# Mutating a minibinder against a DUF3783 protein

The target was the DUF3783 domain-containing protein from Proteocatella.

Target sequence: MKKILLYGIDQQRISTISGIASGMSDELHVVKNQELSEKVIDILEKEAHPHFTEEPVRNLELCMFAGFDREGIFTFIEELRKTGIRRPVFATVTANNLEWNFEKVLVDVNQEHIEMQKMNSSETKND

Starting binder sequence: MSEEERERRERIRRLIRLVRDLIRQLIRYARRHGIRPRRYPDYLSEFRRFIGAFMDAPPGNEESVLDYLSDFRQLFRIIVSALDD

Co-folded model of the target and the binder:
Amino acid sequence: MKKILLYGIDQQRISTISGIASGMSDELHVVKNQELSEKVIDILEKEAHPHFTEEPVRNLELCMFAGFDREGIFTFIEELRKTGIRRPVFATVTANNLEWNFEKVLVDVNQEHIEMQKMNSSETKND
Amino acid sequence: MSEEERERRERIRRLIRLVRDLIRQLIRYARRHGIRPRRYPDYLSEFRRFIGAFMDAPPGNEESVLDYLSDFRQLFRIIVSALDD
Repeated sequence: MKKILLYGIDQQRISTISGIASGMSDELHVVKNQELSEKVIDILEKEAHPHFTEEPVRNLELCMFAGFDREGIFTFIEELRKTGIRRPVFATVTANNLEWNFEKVLVDVNQEHIEMQKMNSSETKND
Repeated sequence: MSEEERERRERIRRLIRLVRDLIRQLIRYARRHGIRPRRYPDYLSEFRRFIGAFMDAPPGNEESVLDYLSDFRQLFRIIVSALDD
């Protein structure tokens, strides 16, 4: 089963993502603030709720793929690029992070994203 | 040389530099996360496929190139995280 978990993403971008996801995934779930302390595996087992309902308590974004192979992830990101919206931070479910609280994944992935951007901005060479 | 030709050559040079810088960053990221050297050919093969598609039809300006490479950076991180173990 292919599933997408979304957190911290505004209603307009969720609508665009949902349109692409309808052709590529079985379910889309907008993670609630009270679900931040729940394990990824437990959130994945819930009935999906694909609609924006509340303002995020963490100023962090995540679009997390579950059950996608690499080609599926690549295709999704490419289709999302074609829409022109600002892409969120992406992640995928792994054996390691499946048992993590969702918030731990959210913070960890966003921190890693920032660190990779810092490496690019501080060490550019033209050679 | 015409202005169009000069602009085209400059775009190509910027693209080559950005791709080179991205590759260096991804190698550094992989080393920091302890990815075994024998797995590097697998990662490079996946990465070259994505880069190859980009090089065949590059975006027309630097902003679009940087935006595209930002998505590649995230994709590479996802691939590495999924293969870690």

All structures and outcomes here were computed, with each candidate judged by scoring its predicted interface rather than by experiment.

## Binder helix 1 and the target's C-terminal region

The first candidate, R24E, reversed the charge of binder Arg24, which grazed target Asp127. Predicted affinity was lower, and the starting design remained the current lead. The variant could not be placed reliably on the target, so repulsion between the new glutamate and Asp127 was only a possible explanation.

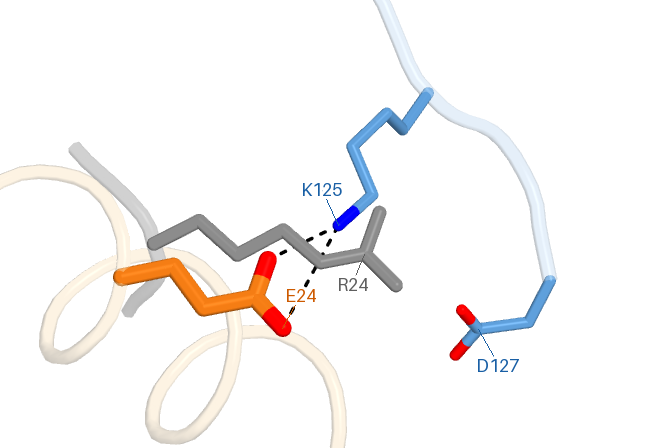
R24E beside target Lys125 and Asp127, with the old side chain in gray, the new one in orange and target residues in blue. In every panel, a dashed line is a polar contact in that particular model; the text follows the consensus of the predictions, so the two can differ.

Y29F removed the hydroxyl from binder Tyr29, which hydrogen-bonded to target Glu112 and lay against both Glu112 and Met116. The modelled interaction was essentially unchanged, and the tyrosine was retained. Phenylalanine rested on the same residues without the hydrogen bond, suggesting that the hydroxyl added little.

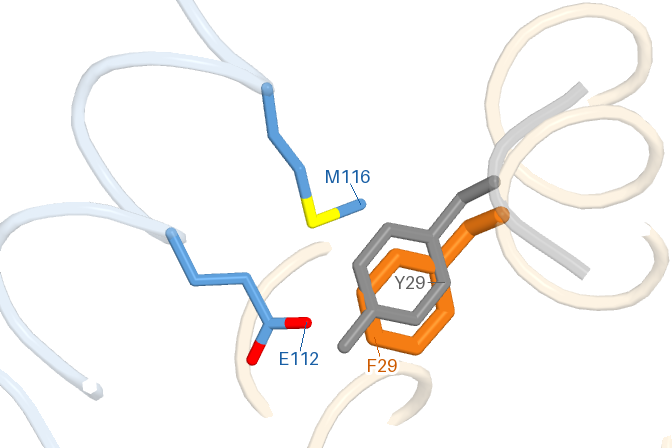
Y29F with target Glu112 and Met116.

## Binder helices 2 and 3 and the middle of the target chain

A82M lengthened Ala82, near the end of binder helix 3, where it only just reached target Thr92 and Thr94. The mutation was predicted to stabilize the complex, and this candidate became the current lead. Methionine settled against target Asp69, Ile73 and Thr92, probably filling space that alanine left empty. Helix 1 contacts shifted too: binder Arg24 and Arg28 gained salt bridges to target Glu123, while binder His33 lost its hydrogen bond to target Glu112.

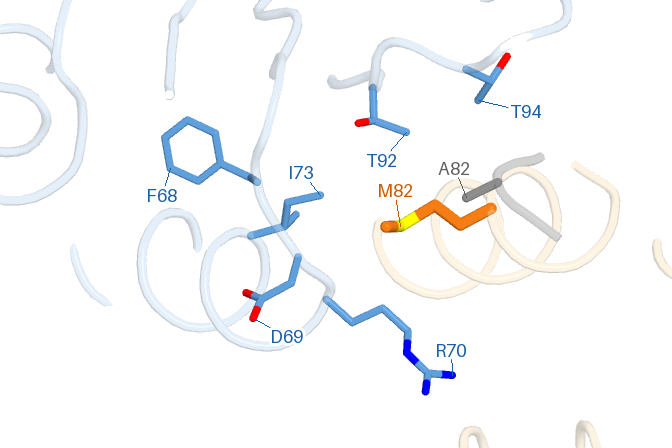
A82M among target Asp69, Arg70, Ile73, Thr92 and Thr94.

Q74S shortened binder Gln74 in helix 3, which hydrogen-bonded to the backbone of target Pro88 and Phe90 and sat against Val89, Phe90 and His113. The calculation strongly disfavored it. No dependable binding arrangement emerged, but serine was presumably too short to reach the backbone groups that the glutamine amide had engaged.

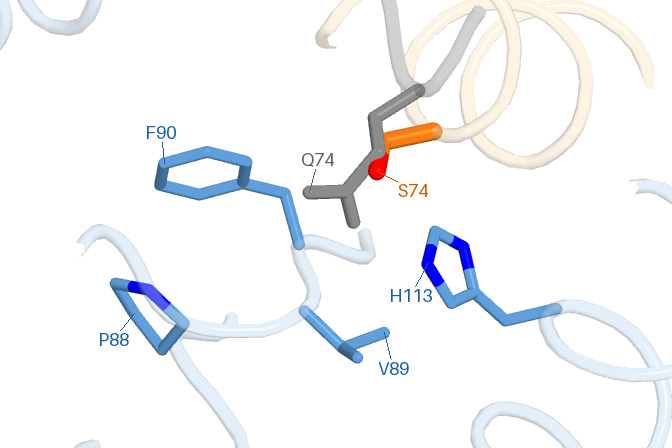
Q74S with target Pro88, Val89, Phe90 and His113.

D67E added a methylene to binder Asp67, a helix 3 residue salt-bridged to target Arg87. Predicted affinity was higher, so the mutation joined A82M in the current lead. Glu67 only brushed Arg87 in this model. Binder Arg73 gained contact with target Gln117, while the links from binder Arg24 to target Glu123 and from binder Met82 to target Asp69 disappeared. These contacts did not readily explain the gain, although glutamate generally suits a helix better than aspartate.

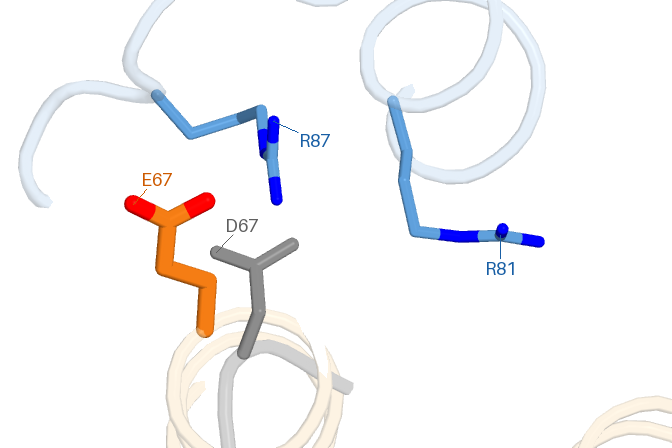
D67E near target Arg81 and Arg87.

F50K put a charge in place of binder Phe50, on helix 2, which made light contact with target Phe74. The modelled interaction became much weaker, and the variant's position on the target was uncertain. So slight a contact hardly accounted for the loss. The ring may have supported the binder's own helical bundle, a role for which lysine is poorly suited.

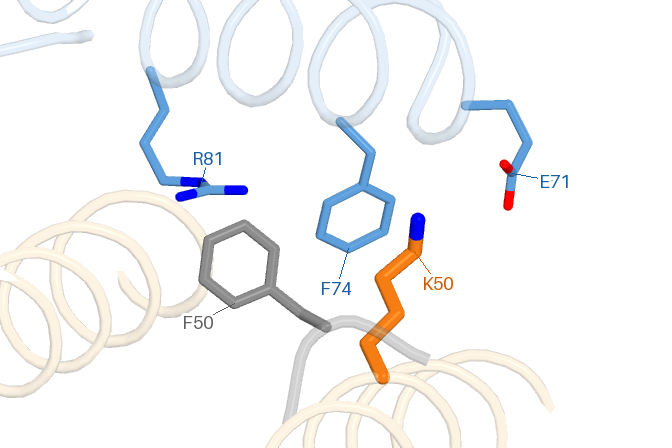
F50K with target Glu71, Phe74 and Arg81.

## Around target Met116 and Asn120

Q25I replaced binder Gln25 in helix 1, which hydrogen-bonded to the backbone of target Gln117 and leaned on Asn120. By the score, this candidate was inferior to the current lead. Isoleucine kept the Asn120 contact but could not form the hydrogen bond, a plausible source of the loss. Farther away, binder Asp85 lost a hydrogen bond to the backbone of target Asn96.

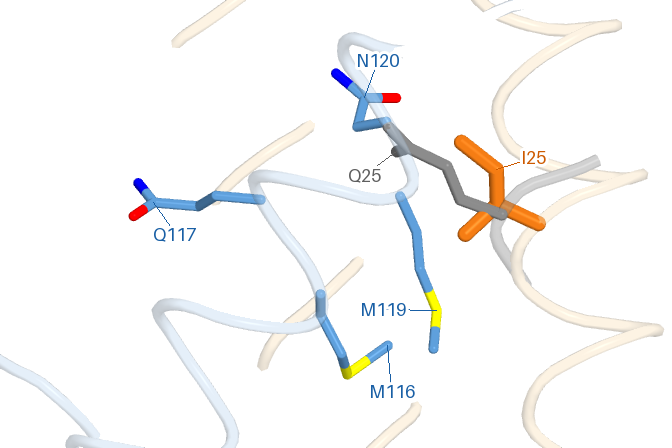
Q25I beside target Met116, Gln117, Met119 and Asn120.

Q25L exchanged the same glutamine, with its contacts to target Gln117 and Asn120, for leucine. Predicted affinity fell here too. Leucine touched target Met119 as well as Asn120 and is comfortable in helices, so isoleucine's branched shape was unlikely to be the whole problem. Together, the two candidates suggested a preference for a side chain able to hydrogen-bond, and Gln25 stayed.

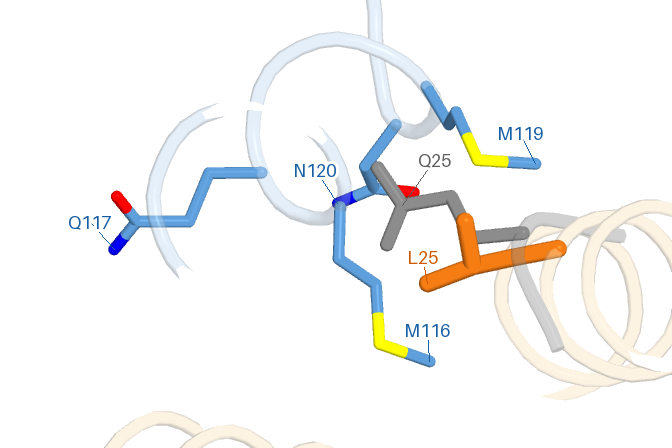
Q25L beside target Met116, Gln117, Met119 and Asn120.

F76V placed a smaller side chain at binder Phe76 in helix 3, which skimmed target Met116. It was predicted to destabilize the complex greatly, and no trustworthy bound structure was obtained. As with Phe50, the aromatic ring may have mattered more to the binder's fold than to direct contact with the target.

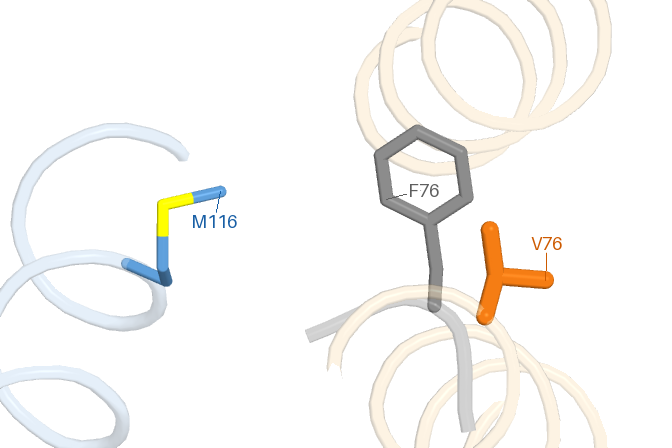
F76V next to target Met116.

## Facing the target helix from Arg70 to Arg81

L75Y introduced an aromatic ring at binder Leu75, which sat in helix 3 against target Ile73, Phe74 and Ile77. The modelled interaction became much stronger, and the current lead now carried L75Y alongside D67E and A82M. Tyrosine preserved those contacts and added a hydrogen bond to the backbone of target Arg70. Its ring apparently covered the hydrophobic patch while its hydroxyl reached a polar partner at the edge. Binder Gln25 also gained a hydrogen bond to target Glu123.

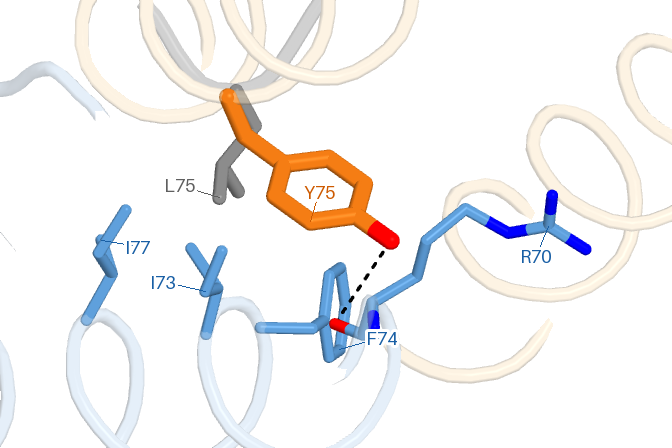
L75Y with target Arg70, Ile73, Phe74 and Ile77.

Y68F took the hydroxyl off binder Tyr68 in helix 3, which hydrogen-bonded to target Glu78 and lay along Glu78 and Arg81. Predicted affinity dropped sharply. Phenylalanine still met Arg81 but lost Glu78 altogether, and binder Asp42 no longer rested on target Arg70. Unlike the hydroxyl of binder Tyr29, this one seemed to be an important anchor.

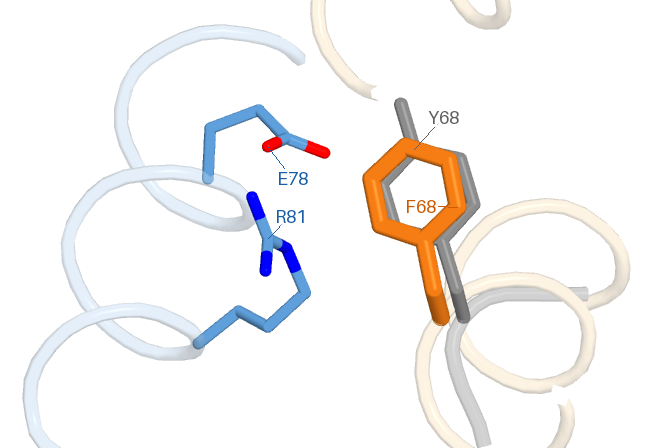
Y68F with target Glu78 and Arg81.

## Along binder helices 2 and 3 and the C-terminal tail

S70L put a larger, hydrophobic residue at binder Ser70, a helix 3 position with no consistent target partner. The candidate was far inferior by the score. Leucine found no lasting partner either, leaving no direct explanation. Binder Gln25, Arg32 and Asp42 each lost an interaction with the target, which may have reflected a shift in how the binder sat.

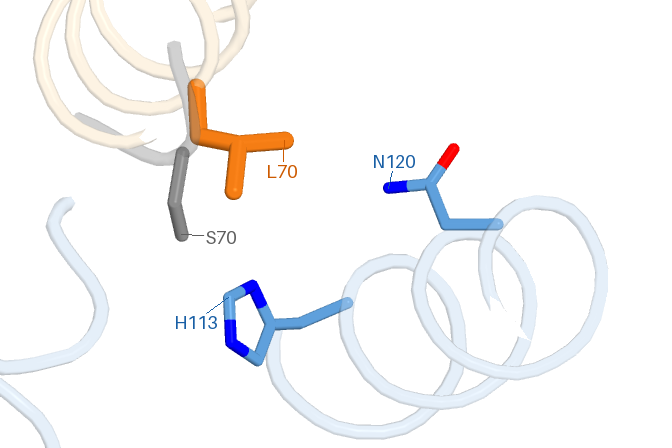
S70L with target His113 and Asn120.

F50K was then tried in the lead containing Tyr75, where binder Phe50 still made only glancing contact with target Phe74. Once more the calculation heavily disfavored it, and the binding geometry could not be settled. The same result in both backgrounds was consistent with a structural role for the phenylalanine.

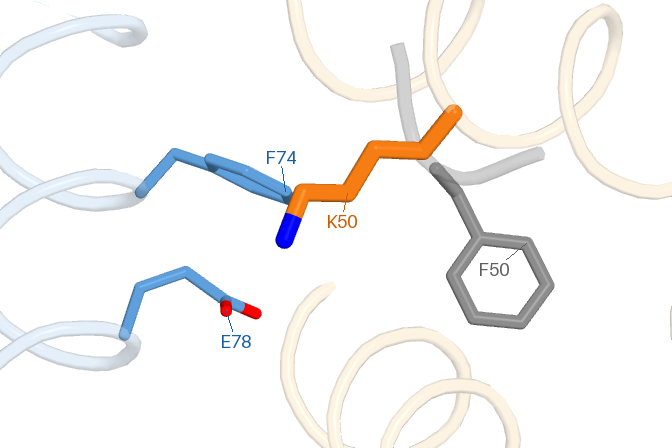
F50K laid onto the earlier design's pose, with target Phe74 and Glu78.

D71G removed the side chain of binder Asp71 in helix 3, which formed salt bridges with target Arg81 and Arg87 and pressed against Ile77 and Arg87. The complex was predicted to be much less stable. Glycine retained only faint contact with Ile77 and Arg87. Loss of the charge pairing was the likely cause, perhaps compounded by glycine's tendency to loosen helices.

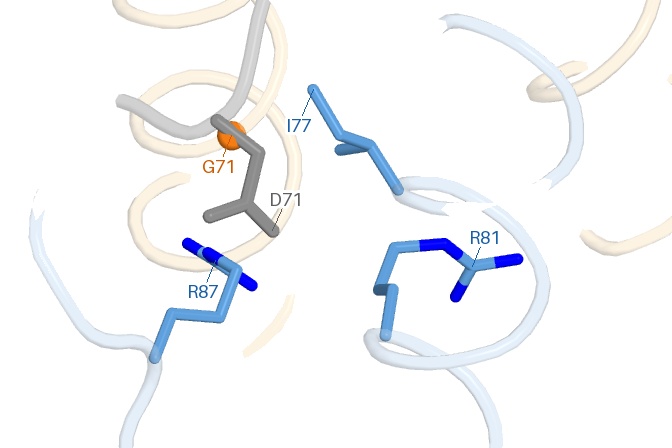
D71G among target Ile77, Arg81 and Arg87.

D85Q neutralized the side chain of binder Asp85, in the tail, which had no persistent target contact in the current lead. Predicted affinity stayed about level, and the mutation was not carried forward. Glutamine hydrogen-bonded to the backbone of target Ala95, while binder Gln25 lost its hold on target Glu123. These changes may have cancelled, or a bond from a flexible terminus may simply have been worth little.

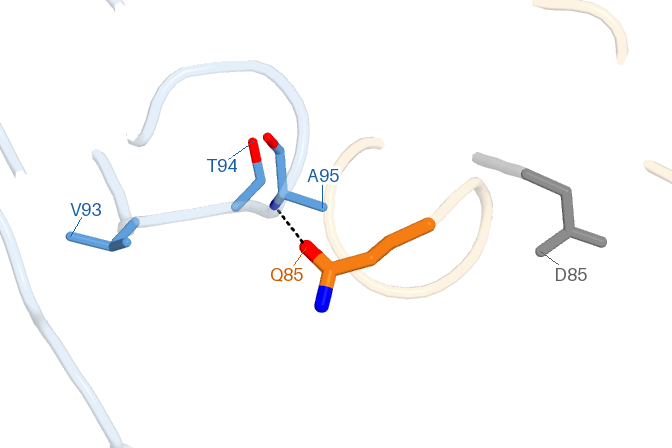
D85Q near target Val93, Thr94 and Ala95.

Y68Q substituted an amide for the phenol of binder Tyr68, the partner of target Glu78 and Arg81. The modelled interaction grew far weaker. Like phenylalanine, glutamine kept Arg81 and lost Glu78. Neither a ring nor a polar group sufficed alone, suggesting that tyrosine's rigid ring held its hydroxyl where the carboxylate could accept a hydrogen bond.

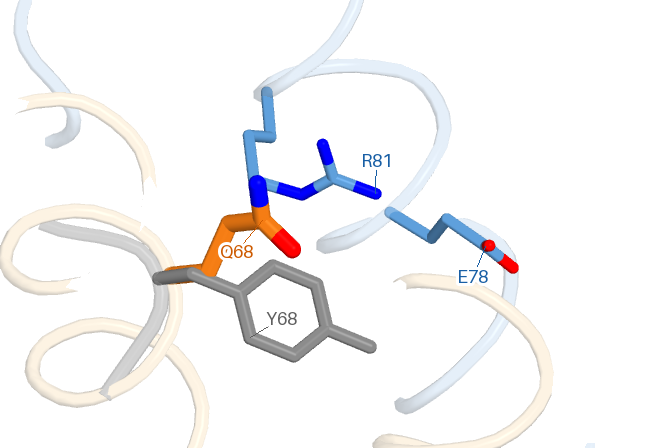
Y68Q with target Glu78 and Arg81.

## The interface as a whole

The best design was D67E/L75Y/A82M, with a confidently modelled interface and much higher predicted affinity than the starting binder.

Final binder sequence: MSEEERERRERIRRLIRLVRDLIRQLIRYARRHGIRPRRYPDYLSEFRRFIGAFMDAPPGNEESVLEYLSDFRQYFRIIVSMLDD

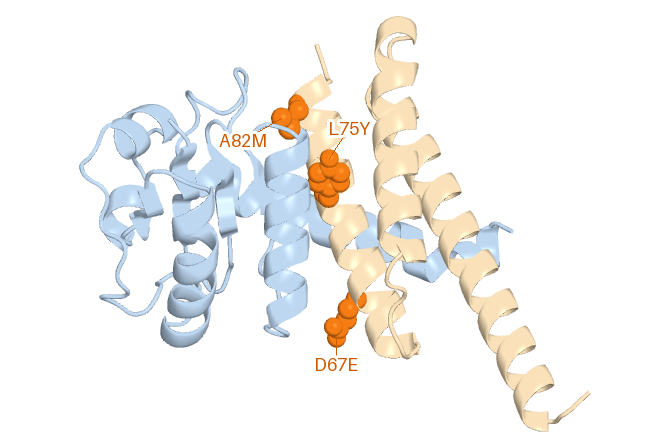
The whole final complex, with the target in pale blue, the binder in pale orange and side chains that differ from the start as orange spheres.

The predictions favored a binder whose helix 3 carried most of the interface, pairing hydrophobic coverage with well-placed polar groups. They preferred tyrosine at binder position 75, spanning target Ile73, Phe74 and Ile77 and reaching the Arg70 backbone, and the long nonpolar methionine at 82, against target Ile73 and Thr92. They also favored keeping binder Tyr68 for target Glu78, binder Gln74 for the backbone of target Pro88 and Phe90, and the acidic binder Asp71 for target Arg81 and Arg87. Glutamate was preferred to aspartate at binder position 67 and formed a salt bridge with target Arg87 in the final model. Binder Ile78 nestled against the target's strands, and binder Asp42 and Glu46 paired with target Arg70, though these positions were never varied.

On binder helix 1, the calculation favored polar glutamine over isoleucine or leucine at 25 and accepted tyrosine or phenylalanine at 29. It argued against shortening the polar anchors at binder positions 71 and 74, replacing Tyr68, reversing the charge at 24 or placing leucine at 70. It also disfavored trading binder Phe50 for lysine or Phe76 for valine, even though neither ring made much contact with the target.